# Tuning a minibinder against an HTH arsR-type protein

The target was the HTH arsR-type domain-containing protein from Bacillus coahuilensis.

Target sequence: MVETIQNDAFFALGDPTRRKILELLVLSEHSIASLCTYFEHVSRTAVVKHLGVLKKAKLVQSRKQGRESVYSINGEPFEGIADWIQTFEPFWNEKLDSLEDYLQSMKENE

Starting minibinder: SSKKEKLARLLRELREVEIIVSLLTLQVNFRKASGTATPEFMRFAEAALARARRVEAEVLEFIEELKQ

Folding the sequences together gives this model.
């Protein structure tokens, strides 16, 4: 459950376009059309798919504003600070420990 | 060869760390913008980012040594 949520966010951030979308949404909300103006070689269909991945990971949310869907950062995962640290820290330590251990292994075998 | 495969794994794990650094940085920026960056959170984030910077520097230095 908690590990699944972390893995969904990790997967969501594996794509540079999705990372850029998140950076834009931290600054302000955007419609799909507005987001598309920032990407020369990404189709509208691809942007919609990226937003779907981000929404499934609960990193973004949407609402209707007139006829448009407007996207924003989902504040809920960011508001529970103690719970967020408890969820994130083991995942962070796992990744950092893995990299450090592997680097040491390579140095010892050189 | 085995050396090429080992380097590829090292770079893949470095890329995974860079991804989680991006997630932590996003959280830092959100909390600063929303006024919810408590001292407890910032202490955690600063320590975590400092560790990541040190490990990244060590990996990059090792890669440069392999080019000798």

All structures and effects on binding below were computed predictions, not measurements.

## The surface around target W92 and L96

The first mutant was L7Y+F41V+R51Y. Binder L7 grazed target M106, F41 rested on target I81 and W84, and R51 touched target N93 and L96 while forming salt bridges with D97 and E100. Predicted binding was preserved, so the starting design remained the baseline. In a shifted pose, Y51 kept target L96 and hydrogen-bonded to D97, while Y7 and V41 had no steady partners. New contacts elsewhere may have offset the losses.

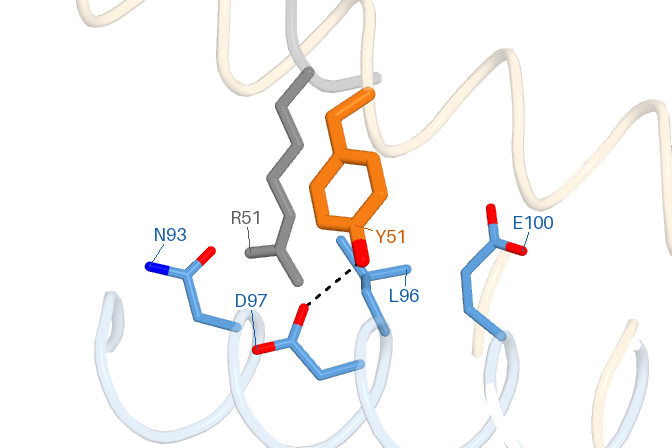
R51Y, with the old side chain in gray, the new one in orange, and target N93, L96, D97 and E100 in blue. These views use one predicted model apiece and draw its polar contacts as dashes; the text goes by what most predictions agree on, which may be fewer bonds.

Next came E18D+L24R+A52S. Binder E18 had no steady contact, L24 lay against target W84, F88 and W92, and A52 also touched W92. This mutant's affinity was estimated to be higher, and it became the baseline. The pose shifted, and R24 kept target W92 while adding a salt bridge to E89 and a hydrogen bond to N93. D18 stayed free and S52 only brushed target L96. Arginine plausibly suited an aromatic ring bordered by polar groups, though the three mutations were not separated.

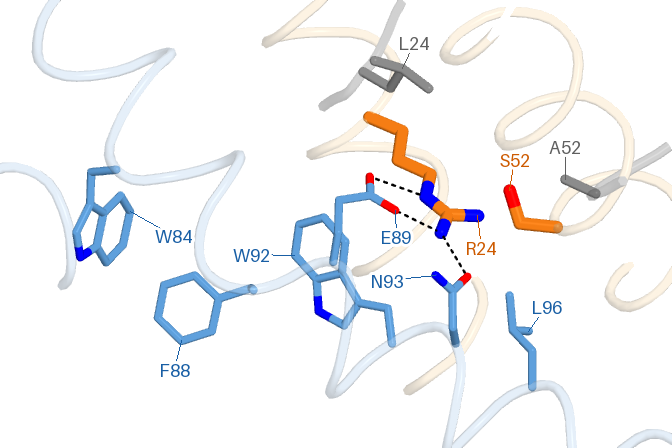
L24R and A52S with target W84, F88, E89, W92, N93 and L96.

R24A+Q27L replaced that arginine along with binder Q27, which hydrogen-bonded to the target's A82 backbone and touched I85 and Q86. Relative to the baseline, it weakened the modelled association. A24 hardly reached target W92, and the leucine retained only packing against A82 and I85. Losing polar contacts at either position could explain the drop.

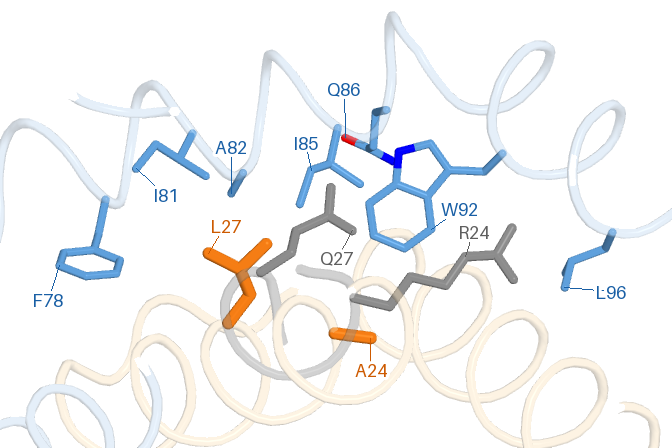
Q27L and R24A near target A82, I85, Q86 and W92.

In R24K+F41Y+E58R, the same arginine changed alongside binder F41, by then without a steady contact, and E58, which touched target L103 and paired with K107. Predicted binding stayed put, as did the baseline. K24 held target E89 and W92 without the N93 bond, Y41 reached Q86, and R58 kept only L103. Lysine apparently supplied what mattered at position 24: a long, positively charged side chain.

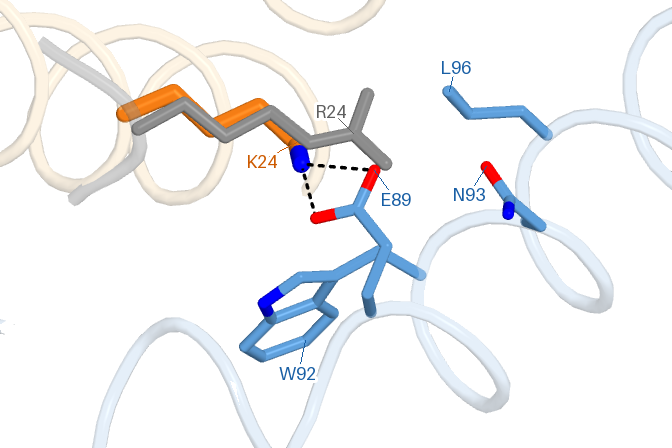
R24K beside target E89, W92, N93 and L96.

## Helix 1 and the target's F78 and I85 patch

I20L+F30Q+R51E altered binder I20, on target W92 and L96; F30, on target F78, I81 and I85; and R51, paired with target D97 and E100. This mutant was predicted to be a far weaker binder. It had no reliable pose, so contacts could not explain why. Putting glutamate beside two acids and glutamine on a hydrophobic patch were both plausible costs.

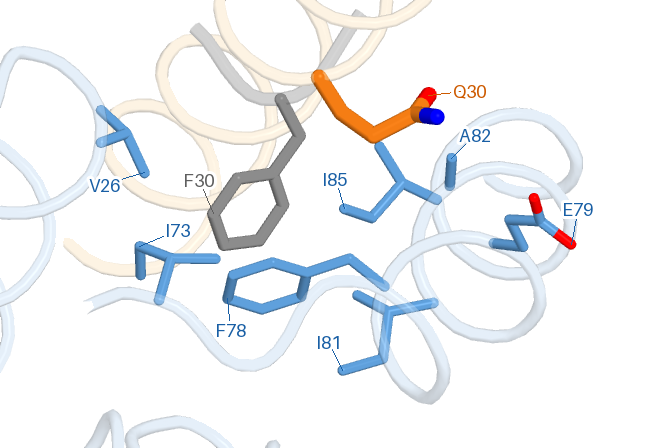
F30Q among target residues including F78, I81, A82 and I85.

R24P changed only the binder arginine that engaged target E89, W92 and N93. I read the prediction as a large loss for binding. No dependable pose emerged. Proline cannot form the salt bridge and lacks the backbone NH needed in mid-helix, so it probably disturbed helix 1 as well.

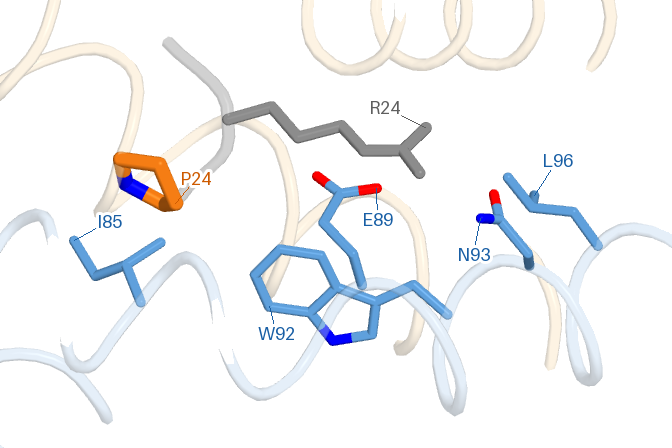
R24P overlaid on the baseline pose, near target E89, W92 and N93.

F30L+S52G revisited binder F30, on target F78, I81 and I85, together with S52, which skimmed target L96. Modelled binding was preserved, and the baseline stayed. L30 sat against target F78, I81 and A82, while G52 had no lasting contact. This suggested that position 30 could manage without an aromatic ring if it stayed hydrophobic.

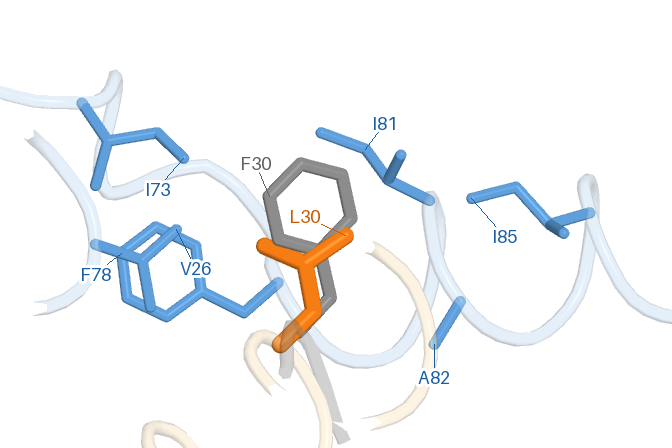
F30L facing target F78, I81, A82 and I85.

I19F+S34R changed binder I19, which had no steady partner, and S34, which touched target F78. Estimated affinity was higher than the baseline's, and both mutations were carried forward. F19 lay against target R19 and R34 paired with target E79, while binder D18 gained a salt bridge to target R19. An aromatic ring against arginine and the new charge pairs could each have helped.

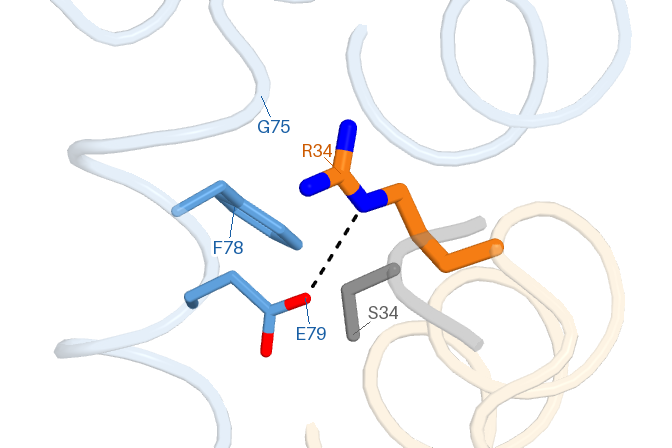
S34R with target G75, F78 and E79.

L23Y+A33L+F62W enlarged binder L23, on target L13, I85 and W92; A33, just within reach of target V26; and F62, on target L103, M106 and K107. Relative to the baseline, it greatly weakened the predicted association. The mutant could not be placed with confidence. Crowding was a reasonable guess, but no single mutation could be blamed.

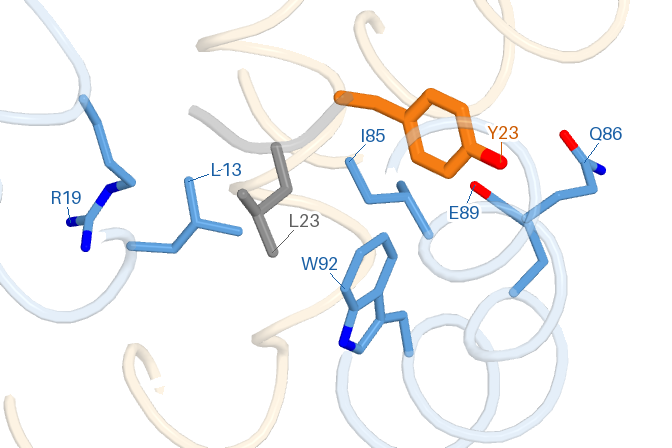
L23Y overlaid on the baseline pose, near target L13, R19, I85 and W92.

F30H swapped the binder ring that by then touched target V26, G75, F78, E79 and A82. Computed binding went down. H30 hydrogen-bonded to target E79 but touched only that residue and F78, and binder R24 lost its W92 and N93 contacts. The new bond apparently did not repay the loss of hydrophobic coverage.

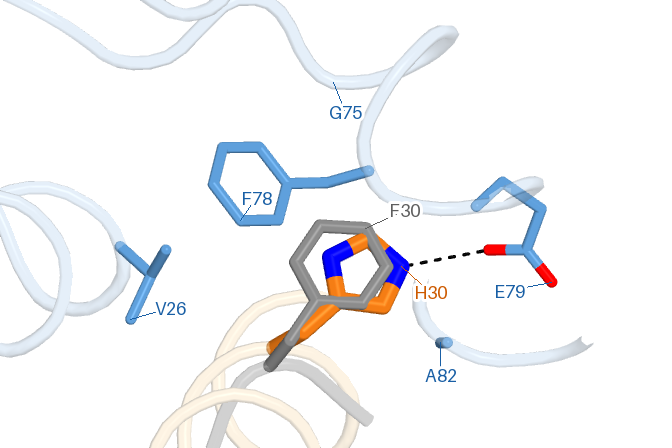
F30H with target V26, G75, F78, E79 and A82.

## Around target V26, E79 and K95

A33V added two methyl groups to the binder alanine that grazed target V26. The mutant was predicted to be a stronger binder and became the baseline. V33 settled against target L27 and binder F41 reached target Q86, although F30 lost target V26. Valine probably bridged a hydrophobic gap that alanine was too short to span.

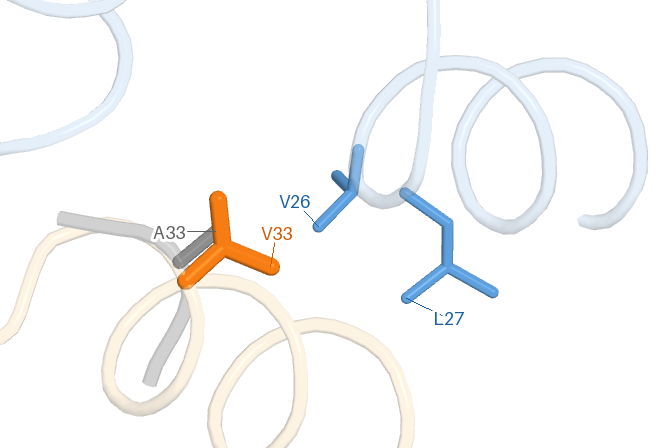
A33V beside target V26 and L27.

E16D+R34Y changed binder E16, salt-bridged to target K95, and R34, which touched target G75 and paired with E79. As I saw it, this was a large predicted loss. There was no trustworthy pose to inspect. Shortening one side chain and neutralizing the other may have broken both charge pairs at once.

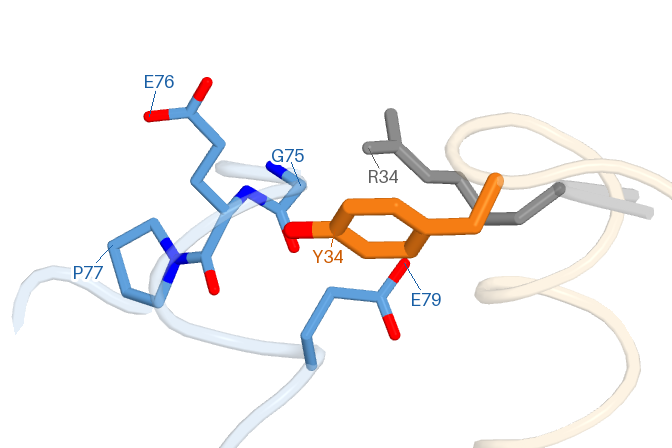
R34Y overlaid on the baseline pose, with target G75, E76, P77 and E79.

## The target's Q86 region and binder helix 2

Q27R+V55I+E61R involved binder Q27, which touched target I85 and hydrogen-bonded to Q86 and the A82 backbone; V55, on target L96, L99 and E100; and E61, with no steady contact. Predicted binding was preserved, leaving the baseline unchanged. R27 gave up the target A82 bond and gained a salt bridge to E89, perhaps an even trade. I55 kept valine's partners, and R61 stayed free.

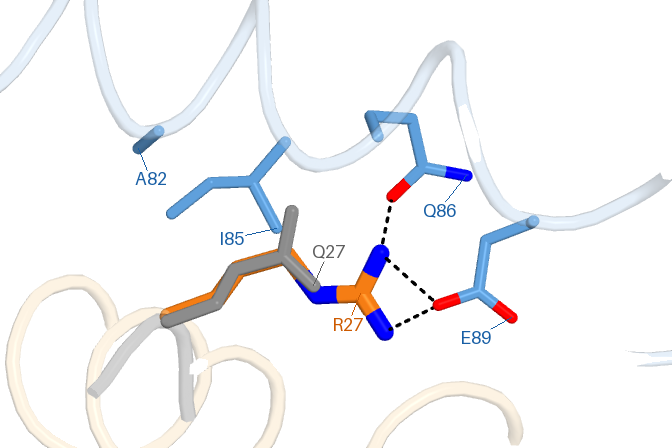
Q27R with target A82, I85, Q86 and E89.

Q27R+V55I replaced the same two interface residues but left binder E61 alone. Estimated affinity was close to that of the baseline, which was retained. R27 again paired with target E89, and binder T36 picked up target E79. The matching outcomes suggested that the charge at position 61 mattered little.

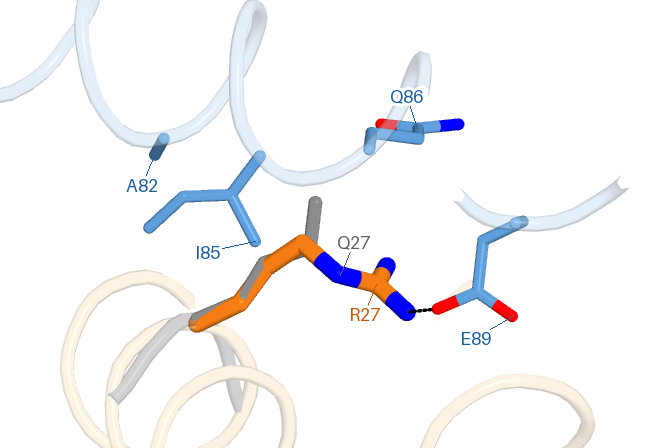
Q27R in the double mutant, beside target A82, I85, Q86 and E89.

V55I+E65K combined that valine mutation with a charge reversal at binder E65, which sat near the similarly charged target E110. It did not appreciably alter the modelled association and was not kept. I55 had the same partners as before, and K65 formed a salt bridge with E110. That residue ends the target chain and may have been too mobile for the pairing to count.

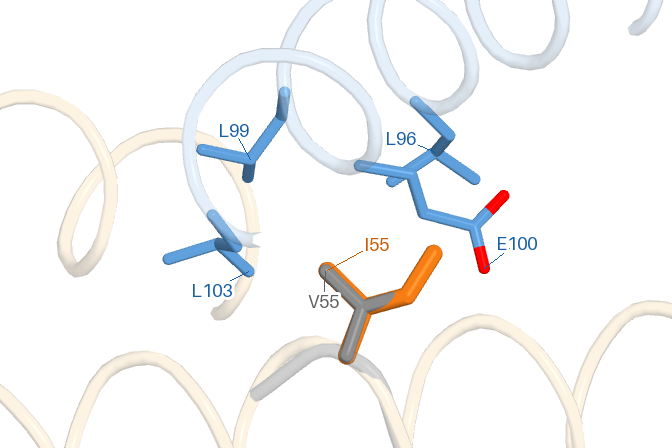
V55I against target L96, L99, E100 and L103.

S22A+R24L+F41E changed binder S22, hydrogen-bonded to target R19; R24, engaging target E89, W92 and N93; and F41, resting on target Q86. Predicted binding went down sharply. A22 and L24 still touched target R19 and W92, respectively, but without polar bonds, and E41 had no steady contact. Binder R31 also lost its salt bridge to target E79. The drop fitted a preference for positive charge at position 24, though all three mutations could have contributed.

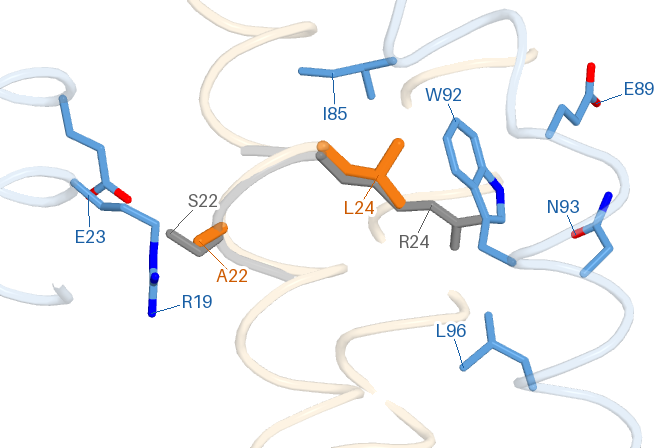
R24L and S22A near target R19, E89, W92 and N93.

## The interface as a whole

The best design carried E18D+I19F+L24R+A33V+S34R+A52S and was predicted to bind far better than the start, with a confidently modelled interface.

Final minibinder: SSKKEKLARLLRELREVDFIVSLRTLQVNFRKVRGTATPEFMRFAEAALARSRRVEAEVLEFIEELKQ

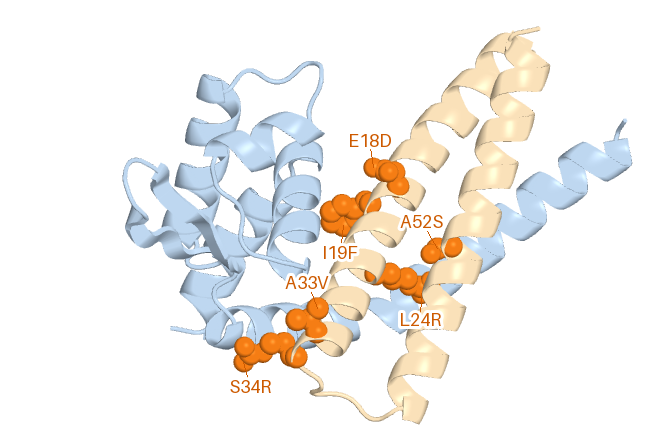
The final complex, with the target in pale blue, the binder in pale orange and side chains that differ from the start as orange spheres.

The predictions favored hydrophobic packing bordered by complementary charges. On binder helix 1, that meant arginine or lysine at 24 for target E89 and W92, phenylalanine or leucine at 30 for the target's F78 patch, and valine at 33 for target L27. Binder F19 and R34, facing target R19 and E79, were favored as a pair. Position 27 accepted glutamine or arginine, both able to make polar contacts.

On helix 2, binder V55, V59 and F62 covered target L96, L99, L103 and M106, with isoleucine also tolerated at 55. Binder R51 paired with target D97 and E100, although a mutant with tyrosine there held level. Charge reversals at binder 58, 61 and 65 brought no evident gain.

The clearest things to avoid were proline at 24 and histidine at 30, each tested alone. Less directly, the combined mutants argued against uncharged residues at 24, glutamine at 30, an acid at 51, enlarging 23, 33 and 62 together, and disturbing the salt bridges from 16 and 34 at once.